Client: My target is dihydrofolate reductase: MLTIIAAAAENNALGKDNQLVWHLPDDFKRFKSLTSGHYIIMGRKTFESFPKPLPNRTHVIITRQANYEVPEGCVVVSSLQEAIAFCPKEEEVFVIGGGQIYQQAIDLVDKIDLTRVHTTVEADAFFPEINTQKWELVFEEFHSKDEKHNYDFTFLTYIKK

The starting design is a 77-residue minibinder: SMANFNQMARYLLMELLLDEAGITNLTPKIYDIGWKKADKLARKISKLEEDDPKLPEKIMKIHEDIVKELIEEVKKQ

Structure prediction before any mutation:
């Protein structure tokens, strides 16, 4: 099962200049619960932003750089198709972006787990439009803002029709 | 500059900071401290030049300093 996991505003904004306006503790807990023990696929720039790999994940890094060195336990691939071919078919595998990886992945994945944050923000990176002729919404759970969450948000799950 | 940090990338940064700080009991107050430190880490990394040959060392240094700040702030709780 290949799954995109993402959070995006109503205008599909992913972020701008590393500034996000939302703080969603329950989405953090959900993300950690869903992805722990799994393969996570990311682009090179996203991986390089981490001081080191996370425990309890297998990092699969997409880059075209030759001889790209990674810590032990990490995997380097040259394309999203190669990442998909590498990862085990009997497990759930997550694509965590960034924006260019999401754009490539949306037509290749089986499932989309999207946190829709109910606001509109200025951005320089965007989540792709979800074509509802190709994708069926199968789960929707609204969460209102509270003392811990500064925006309303909805957990959405789409499966390929 | 370095990559824009989407929400998922920030969640990974926060988890890494909490692990390095040895934090296992995530109360609401500790969560708020951890999130603020993850945000600070992301902002400092985003200001680095992506083609800097010393990028890994600079990122590690920023991480280490912020882990120390996180530990100290949690002890005040």
């Amino acid at each position: 099962m290949l799954t995109i996991i993402a959070a995006a505003a109503e205008n599909n904004a992913l972020g701008k200049d590393n500034q996000l306006v939302w703080h969603l503790p329950d989405d953090f807990k959900r993300f950690k619960s869903l992805t722990s023990g799994h393969y996570i696929i990311m682009g090179r720039k996203t991986f390089e932003s981490f001081p080191k790999p996370l425990p309890n994940r297998t990092h699969v890094i997409i880059t075209r750089q030759a001889n790209y060195e990674v810590p032990e336990g990490c995997v380097v691939v040259s394309s999203l198709q190669e990442a998909i071919a590498f990862c085990p078919k009997e497990e759930e595998v997550f694509v965590i972006g960034g924006g260019q990886i999401y754009q490539q992945a949306i037509d290749l994945v089986d499932k989309i787990d999207l946190t829709r944050v109910h606001t509109t923000v200025e951005a320089d990176a965007f989540f792709p439009e979800i074509n509802t002729q190709k994708w069926e919404l199968v789960f929707e759970e609204f969460h209102s803002k509270d003392e811990k969450h500064n925006y309303d948000f909805t957990f959405l799950t789409y499966i390929k029709k | 500059s370095m990559a824009n940090f989407n929400q998922m990338a920030r969640y990974l940064l926060m988890e890494l900071l909490l692990d390095e700080a040895g934090i296992t009991n995530l109360t609401p107050k500790i969560y708020d401290i951890g999130w603020k430190k993850a945000d600070k880490l992301a902002r400092k990394i985003s200001k680095l030049e992506e083609d800097d040959p010393k990028l890994p060392e600079k990122i590690m240094k920023i991480h280490e300093d912020i882990v120390k700040e996180l530990i100290e702030e949690v002890k005040k709780q």

How does it sit?

Consultant: Every structure and binding outcome here is computed, not measured. The binder's first helix supplies most of the interface. Its M8 lies against target I5, A6, A7 and F31, Y11 hydrogen-bonds to target D27, L12 meets a hydrophobic patch including target F31, F50 and L54, and E15 forms a salt bridge with target R57. The second helix runs past target H23 and P25, and the third rests on target P51.

Client: What do E15S and E20Y do together?

Consultant: Predicted affinity stays about the same. Serine gives up the salt bridge to target R57 and only grazes F28, K32 and L54. Tyrosine, also on the first helix, still leans on target K52 without pairing charges. Neither salt bridge appears essential, and the start remains the current lead.

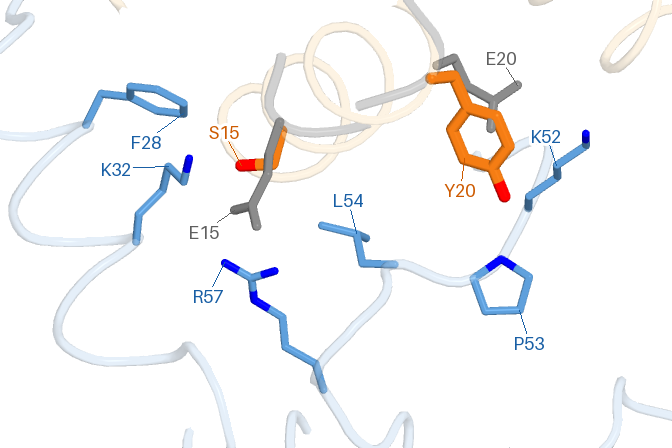
E15S and E20Y near target K52 and R57, with old side chains gray, new ones orange and target residues blue. Throughout, dashed lines are the polar contacts of just the one model drawn; the text follows the consensus of the predictions, so the two can differ.

Client: And E15G alone?

Consultant: Computed binding goes down. Glycine keeps just a faint contact with target F28. Since serine sheds much the same contacts, the likelier cost is glycine's flexibility, which tends to destabilize a helix.

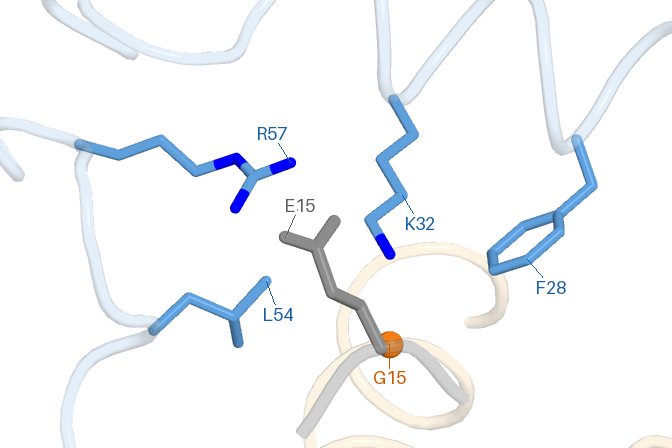
E15G beside target F28, K32, L54 and R57.

Client: How about E15A with W35F?

Consultant: The predicted effect is neutral, so neither is kept. Alanine, which suits helices, still touches target F28 and L54 without the salt bridge. On the second helix, phenylalanine retains tryptophan's contact with target H23 and adds V21 and W22, for no net benefit.

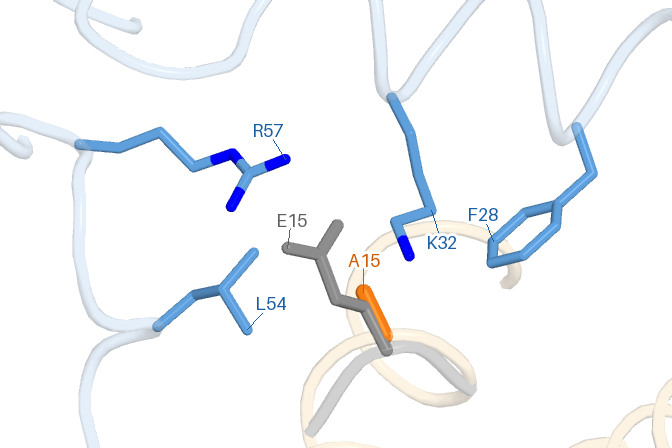
E15A with target F28, K32, L54 and R57.

Client: What happens with Y11I?

Consultant: Predicted affinity decreases sharply. Tyrosine hydrogen-bonds to target D27 and lies against F28 and F31, whereas the variant cannot be placed reliably. Isoleucine has neither a ring nor a polar group, so it probably fits poorly between an acid and aromatic side chains.

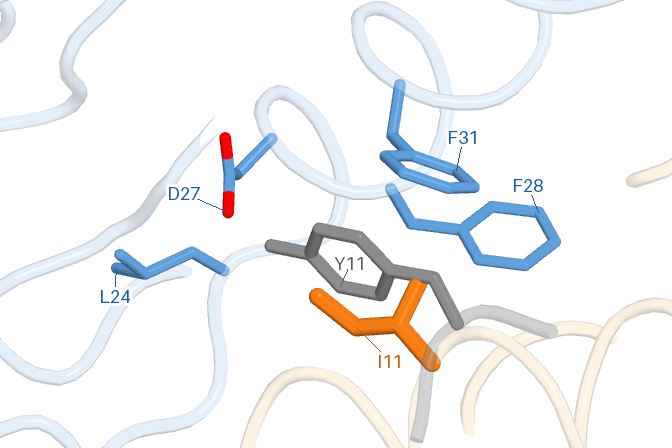
Y11I among target L24, D27, F28 and F31.

Client: What about A9Q and W35M?

Consultant: The modelled interaction gets stronger, making this the current lead. Where alanine on the first helix hardly reaches target T46 and F50, glutamine rests on F50 and hydrogen-bonds to the G97 backbone. Methionine loses tryptophan's contact with target H23. Glutamine's reach is a plausible explanation, but this variant cannot separate the changes.

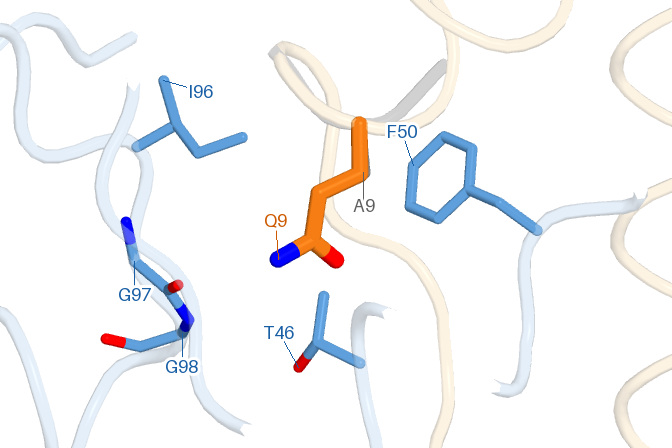
A9Q near target T46, F50 and G97.

Client: On that background, what do M8R and L12I give?

Consultant: The predicted effect is negative. Arginine bonds to the backbone of target A6 but loses methionine's contacts with I5 and A7, while isoleucine lets go of target I96. Binder N6 and Q9 also lose hydrogen bonds to the target backbone. Burying a charge in a largely nonpolar pocket may be costly, though either change could be responsible.

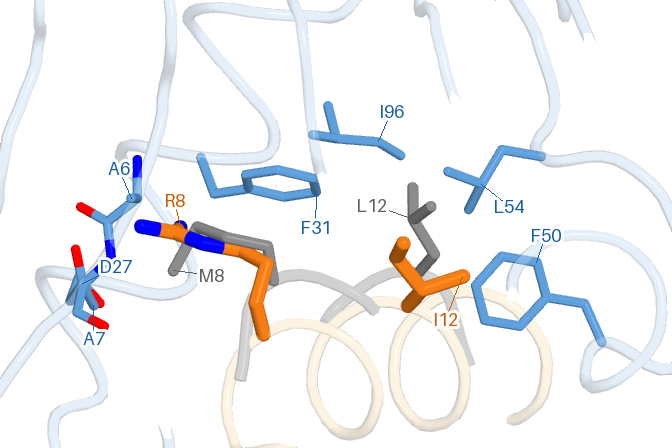
M8R and L12I amid target A6, A7, F31, F50 and I96.

Client: How does E15L fare?

Consultant: Computed binding is essentially unchanged, and glutamate stays. Leucine keeps target F28 and K32, trading L54 and the R57 salt bridge for F31. This suggests that the position can manage without a charge.

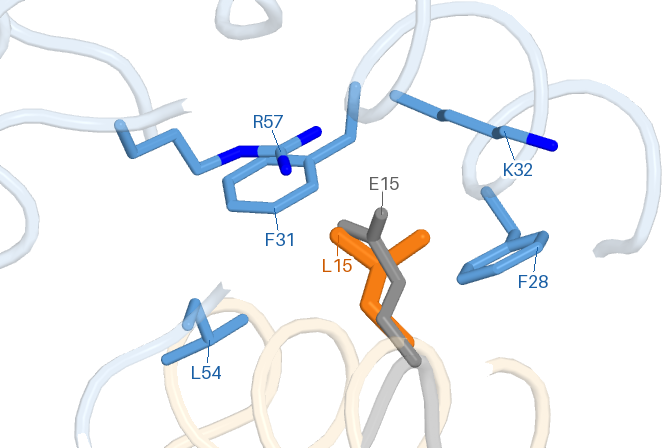
E15L alongside target F28, F31, K32 and R57.

Client: And Y31M, on the second helix?

Consultant: Predicted affinity holds level, so the current lead stands. Tyrosine touches target H23, P25 and F28, while methionine touches P25, F28 and K29. Binder M35 picks up target H23 and P25, but binder L26 leaves target F28, so gains and losses may cancel.

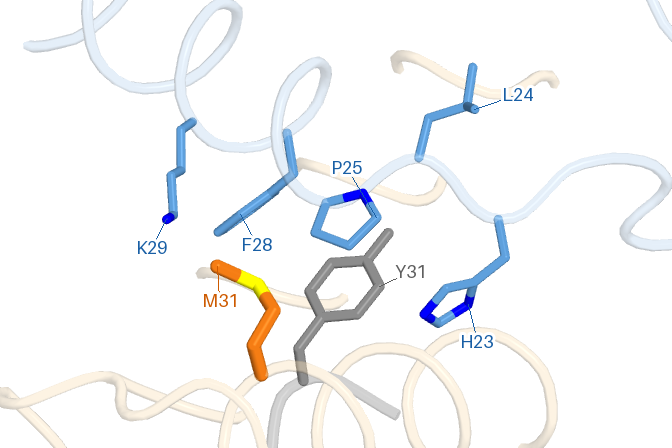
Y31M next to target H23, P25, F28 and K29.

Client: What does Q7Y do?

Consultant: The modelled interaction gets much weaker. Glutamine, early in the first helix, rests on target W22. Tyrosine keeps that contact, adds target L20 and bonds to the V21 and W22 backbone. However, binder N6 and Q9 lose their hydrogen bonds to target I96 and G97. The bulky ring may gain its contacts by displacing its neighbours.

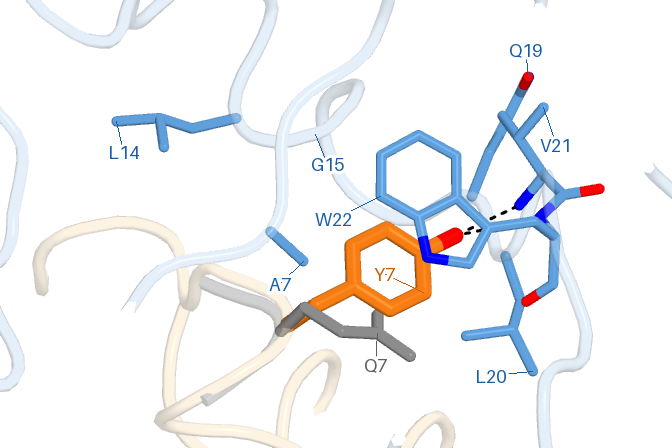
Q7Y near target L20, V21 and W22.

Client: What comes of L12V with L41E?

Consultant: Predicted affinity increases, and both changes join the current lead. Valine keeps leucine's contacts with target F31, F50 and L54 but drops I96. Binder position 41, on the second helix, only brushes target P51 either way. Elsewhere, binder N4 switches its hydrogen bond from target N18 to D124, and binder Q9 loses its bond to target G97. These contacts do not clearly explain the gain.

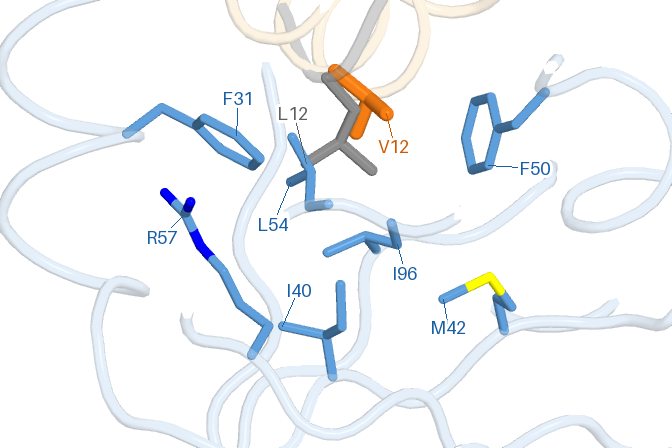
L12V facing target F31, F50, L54 and I96.

Client: How about M2E and L16E?

Consultant: Computed binding goes down steeply, leaving no trustworthy arrangement to inspect. In the current lead, M2 in the opening loop touches target S49, and L16 on the first helix covers target P51, K52 and L54. Glutamate may be too polar to replace that packing, but the blame cannot be divided.

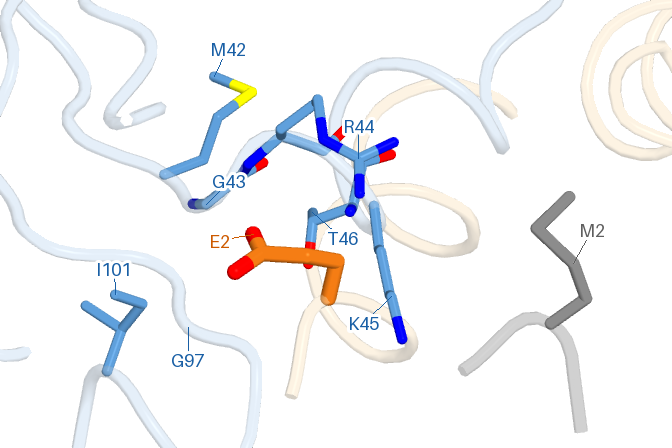
M2E laid onto the earlier design's pose, near target R44, K45 and T46.

Client: And F5V with H63D?

Consultant: The predicted effect is strongly negative, and the binder's placement is again uncertain. Beforehand, F5 in the opening loop lies on target S49, and H63 on the third helix lies on target P51. Both changes remove a ring, perhaps taking away a flat packing surface, and either could dominate.

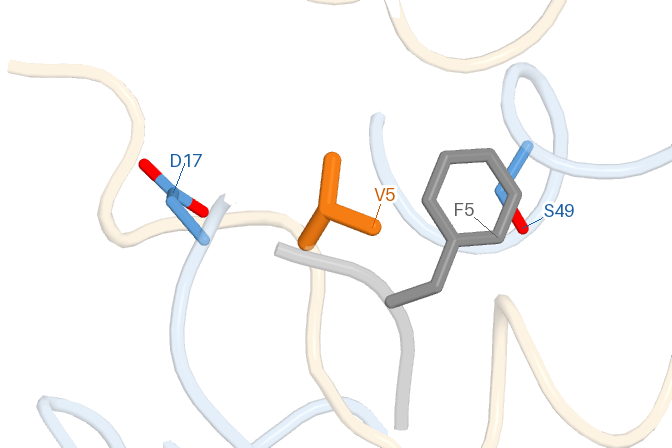
F5V beside target D17 and S49.

Client: What is the result for Y11H?

Consultant: The modelled interaction is about as strong as before, and tyrosine is retained. Histidine stays against target D27 and F28, without the D27 hydrogen bond or the F31 contact. Set beside isoleucine, this suggests that a ring with some polarity matters more than that particular bond.

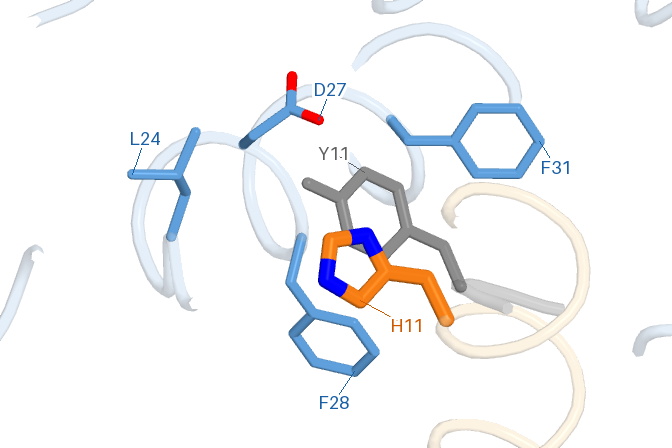
Y11H with target D27, F28 and F31.

Client: What about V12M plus E50D?

Consultant: Computed binding hardly moves, so neither carries forward. Methionine covers valine's patch and also reaches target I96. Aspartate, in a binder loop, preserves the salt bridge to target K45. Each change conserves the local chemistry, which may be why the pair is tolerated.

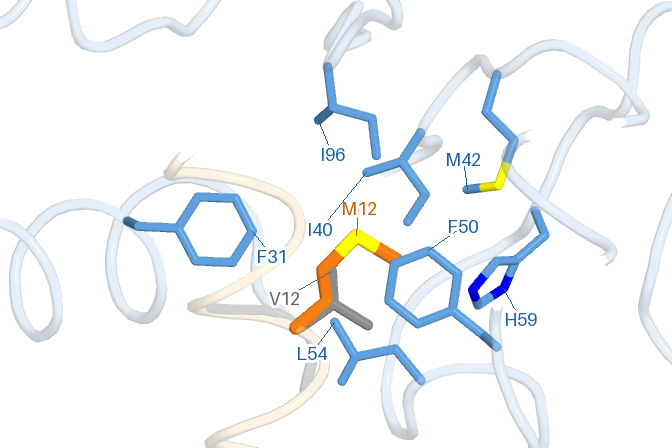
V12M among target F31, F50, L54 and I96.

Client: What does Y31M do on the current lead?

Consultant: Here computed binding goes up, and the change is kept. Tyrosine touches only target P25 and F28 in this background, so methionine adds K29 with no H23 contact to surrender. Binder M35 settles onto target L24 and P25, and binder Q9 gains a hydrogen bond to target S49. The same change is neutral before L12V and L41E, so its value seems to depend on context.

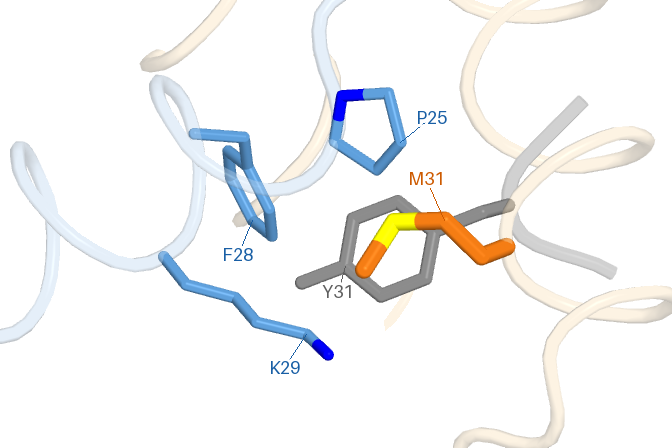
Y31M against target P25, F28 and K29.

Client: How does H63F turn out?

Consultant: Predicted affinity decreases greatly. Histidine rests on target P51, whereas phenylalanine finds no consistent partner. Distant contacts go too, including binder N4 with target D124 and binder K36 with target H23. Histidine may help position the whole binder in a way that a nonpolar ring cannot.

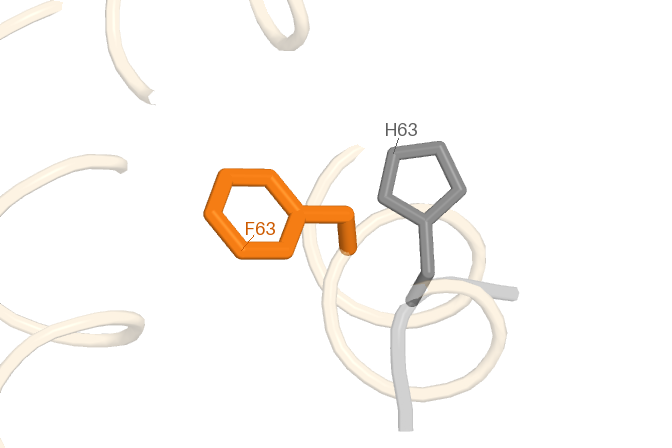
H63F with the old binder laid onto the new pose and no target residue close enough to draw.

Client: And Q9A together with Y11F?

Consultant: The modelled interaction gets weaker. Alanine keeps target F50 but loses T46 and the hydrogen bond to S49. Phenylalanine preserves tyrosine's packing but lacks the hydroxyl that bonds to target D27. Removing these polar groups probably matters, although their separate costs are unknown.

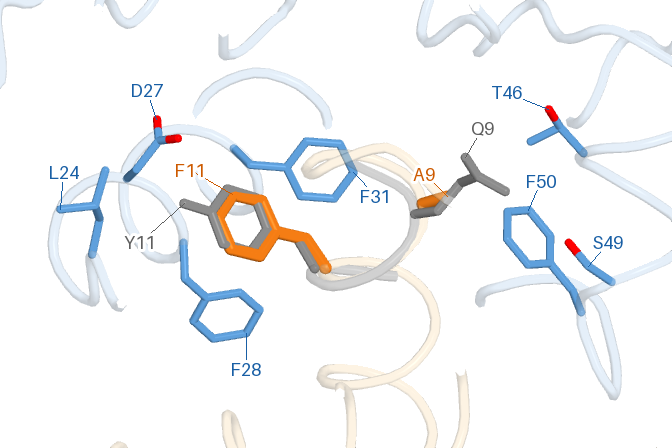
Q9A and Y11F near target D27, F31, T46, S49 and F50.

Client: What do F5D and L16R give?

Consultant: Computed binding goes down. Aspartate leaves target S49 and bonds to the D17 and N18 backbone, but sits near the acidic D124. Arginine loses leucine's contact with target P51 and bonds to the P53 backbone, close to the basic K52. Repulsion between like charges at either site may outweigh the new hydrogen bonds.

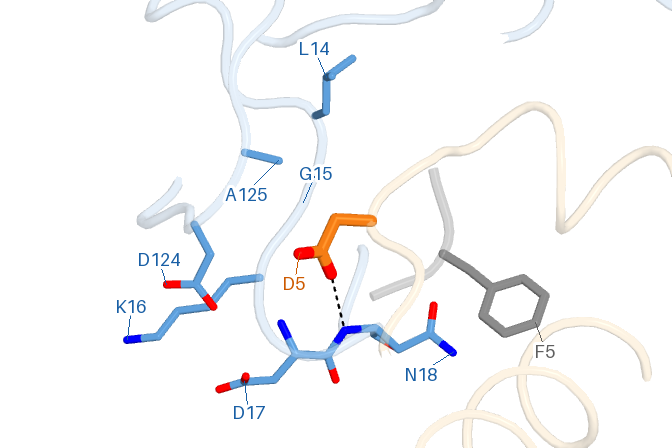
F5D beside target G15, K16, D17, N18 and D124.

Client: How about Y11K with R43T?

Consultant: The predicted effect is negative. Lysine replaces the hydrogen bond to target D27 with a salt bridge and still touches F28 and F31, but binder Q7 loses target A7 and binder M8 loses target I5. Position 43, on the binder's second helix, scarcely meets target N18 before or after. A charge pair may be a poor substitute for the ring, though R43T could contribute.

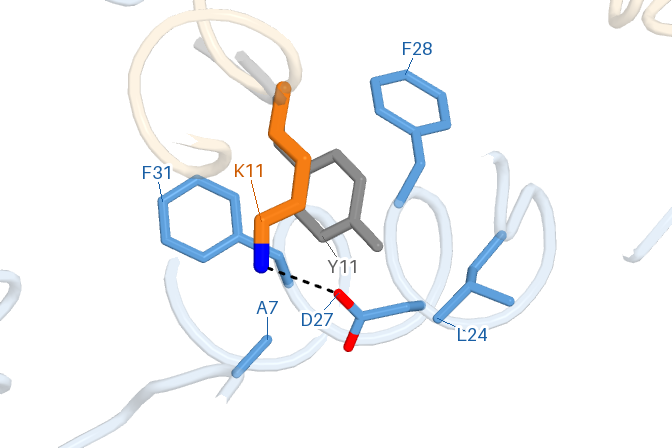
Y11K among target A7, D27, F28 and F31.

Client: Which design ranks highest overall?

Consultant: The one carrying A9Q, L12V, Y31M, W35M and L41E. Its predicted affinity is far above the start's, and its interface is modelled with confidence. Its sequence is: SMANFNQMQRYVLMELLLDEAGITNLTPKIMDIGMKKADKEARKISKLEEDDPKLPEKIMKIHEDIVKELIEEVKKQ

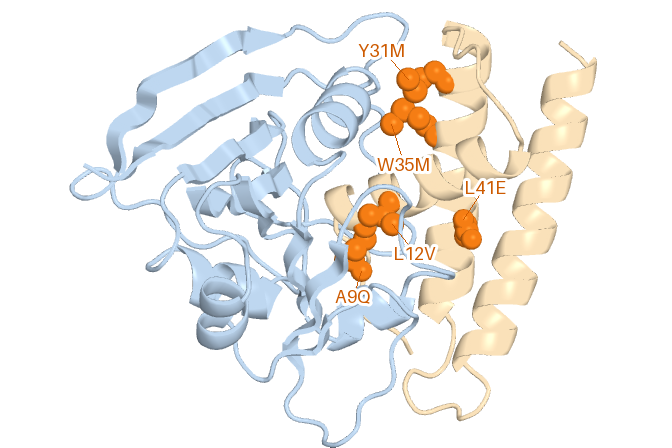
The final complex, with the target pale blue, the binder pale orange and side chains that differ from the start as orange spheres.

Client: So what does this target want from a binder?

Consultant: The predictions favor a first helix that lays hydrophobic side chains on target F31, F50, P51 and L54: methionine at binder position 8, valine or methionine at 12, and leucine at 16. They favor a polar ring at 11, tyrosine or histidine, beside target D27 and F28, and glutamines at binder 7 and 9. Support comes from binder F5 on target S49, flexible methionines at binder 31 and 35 around target P25, and binder H63 on target P51. Preferences at binder 5, 8, 9, 12, 16 and 35 are less certain because they rest on paired changes.

The predictions argue against glycine at binder 15, although its salt bridge looks dispensable, and strongly against tyrosine at 7, isoleucine at 11 and phenylalanine at 63. Variants that put charges at the binder's packing positions also rank lower, even when they add a hydrogen bond or salt bridge.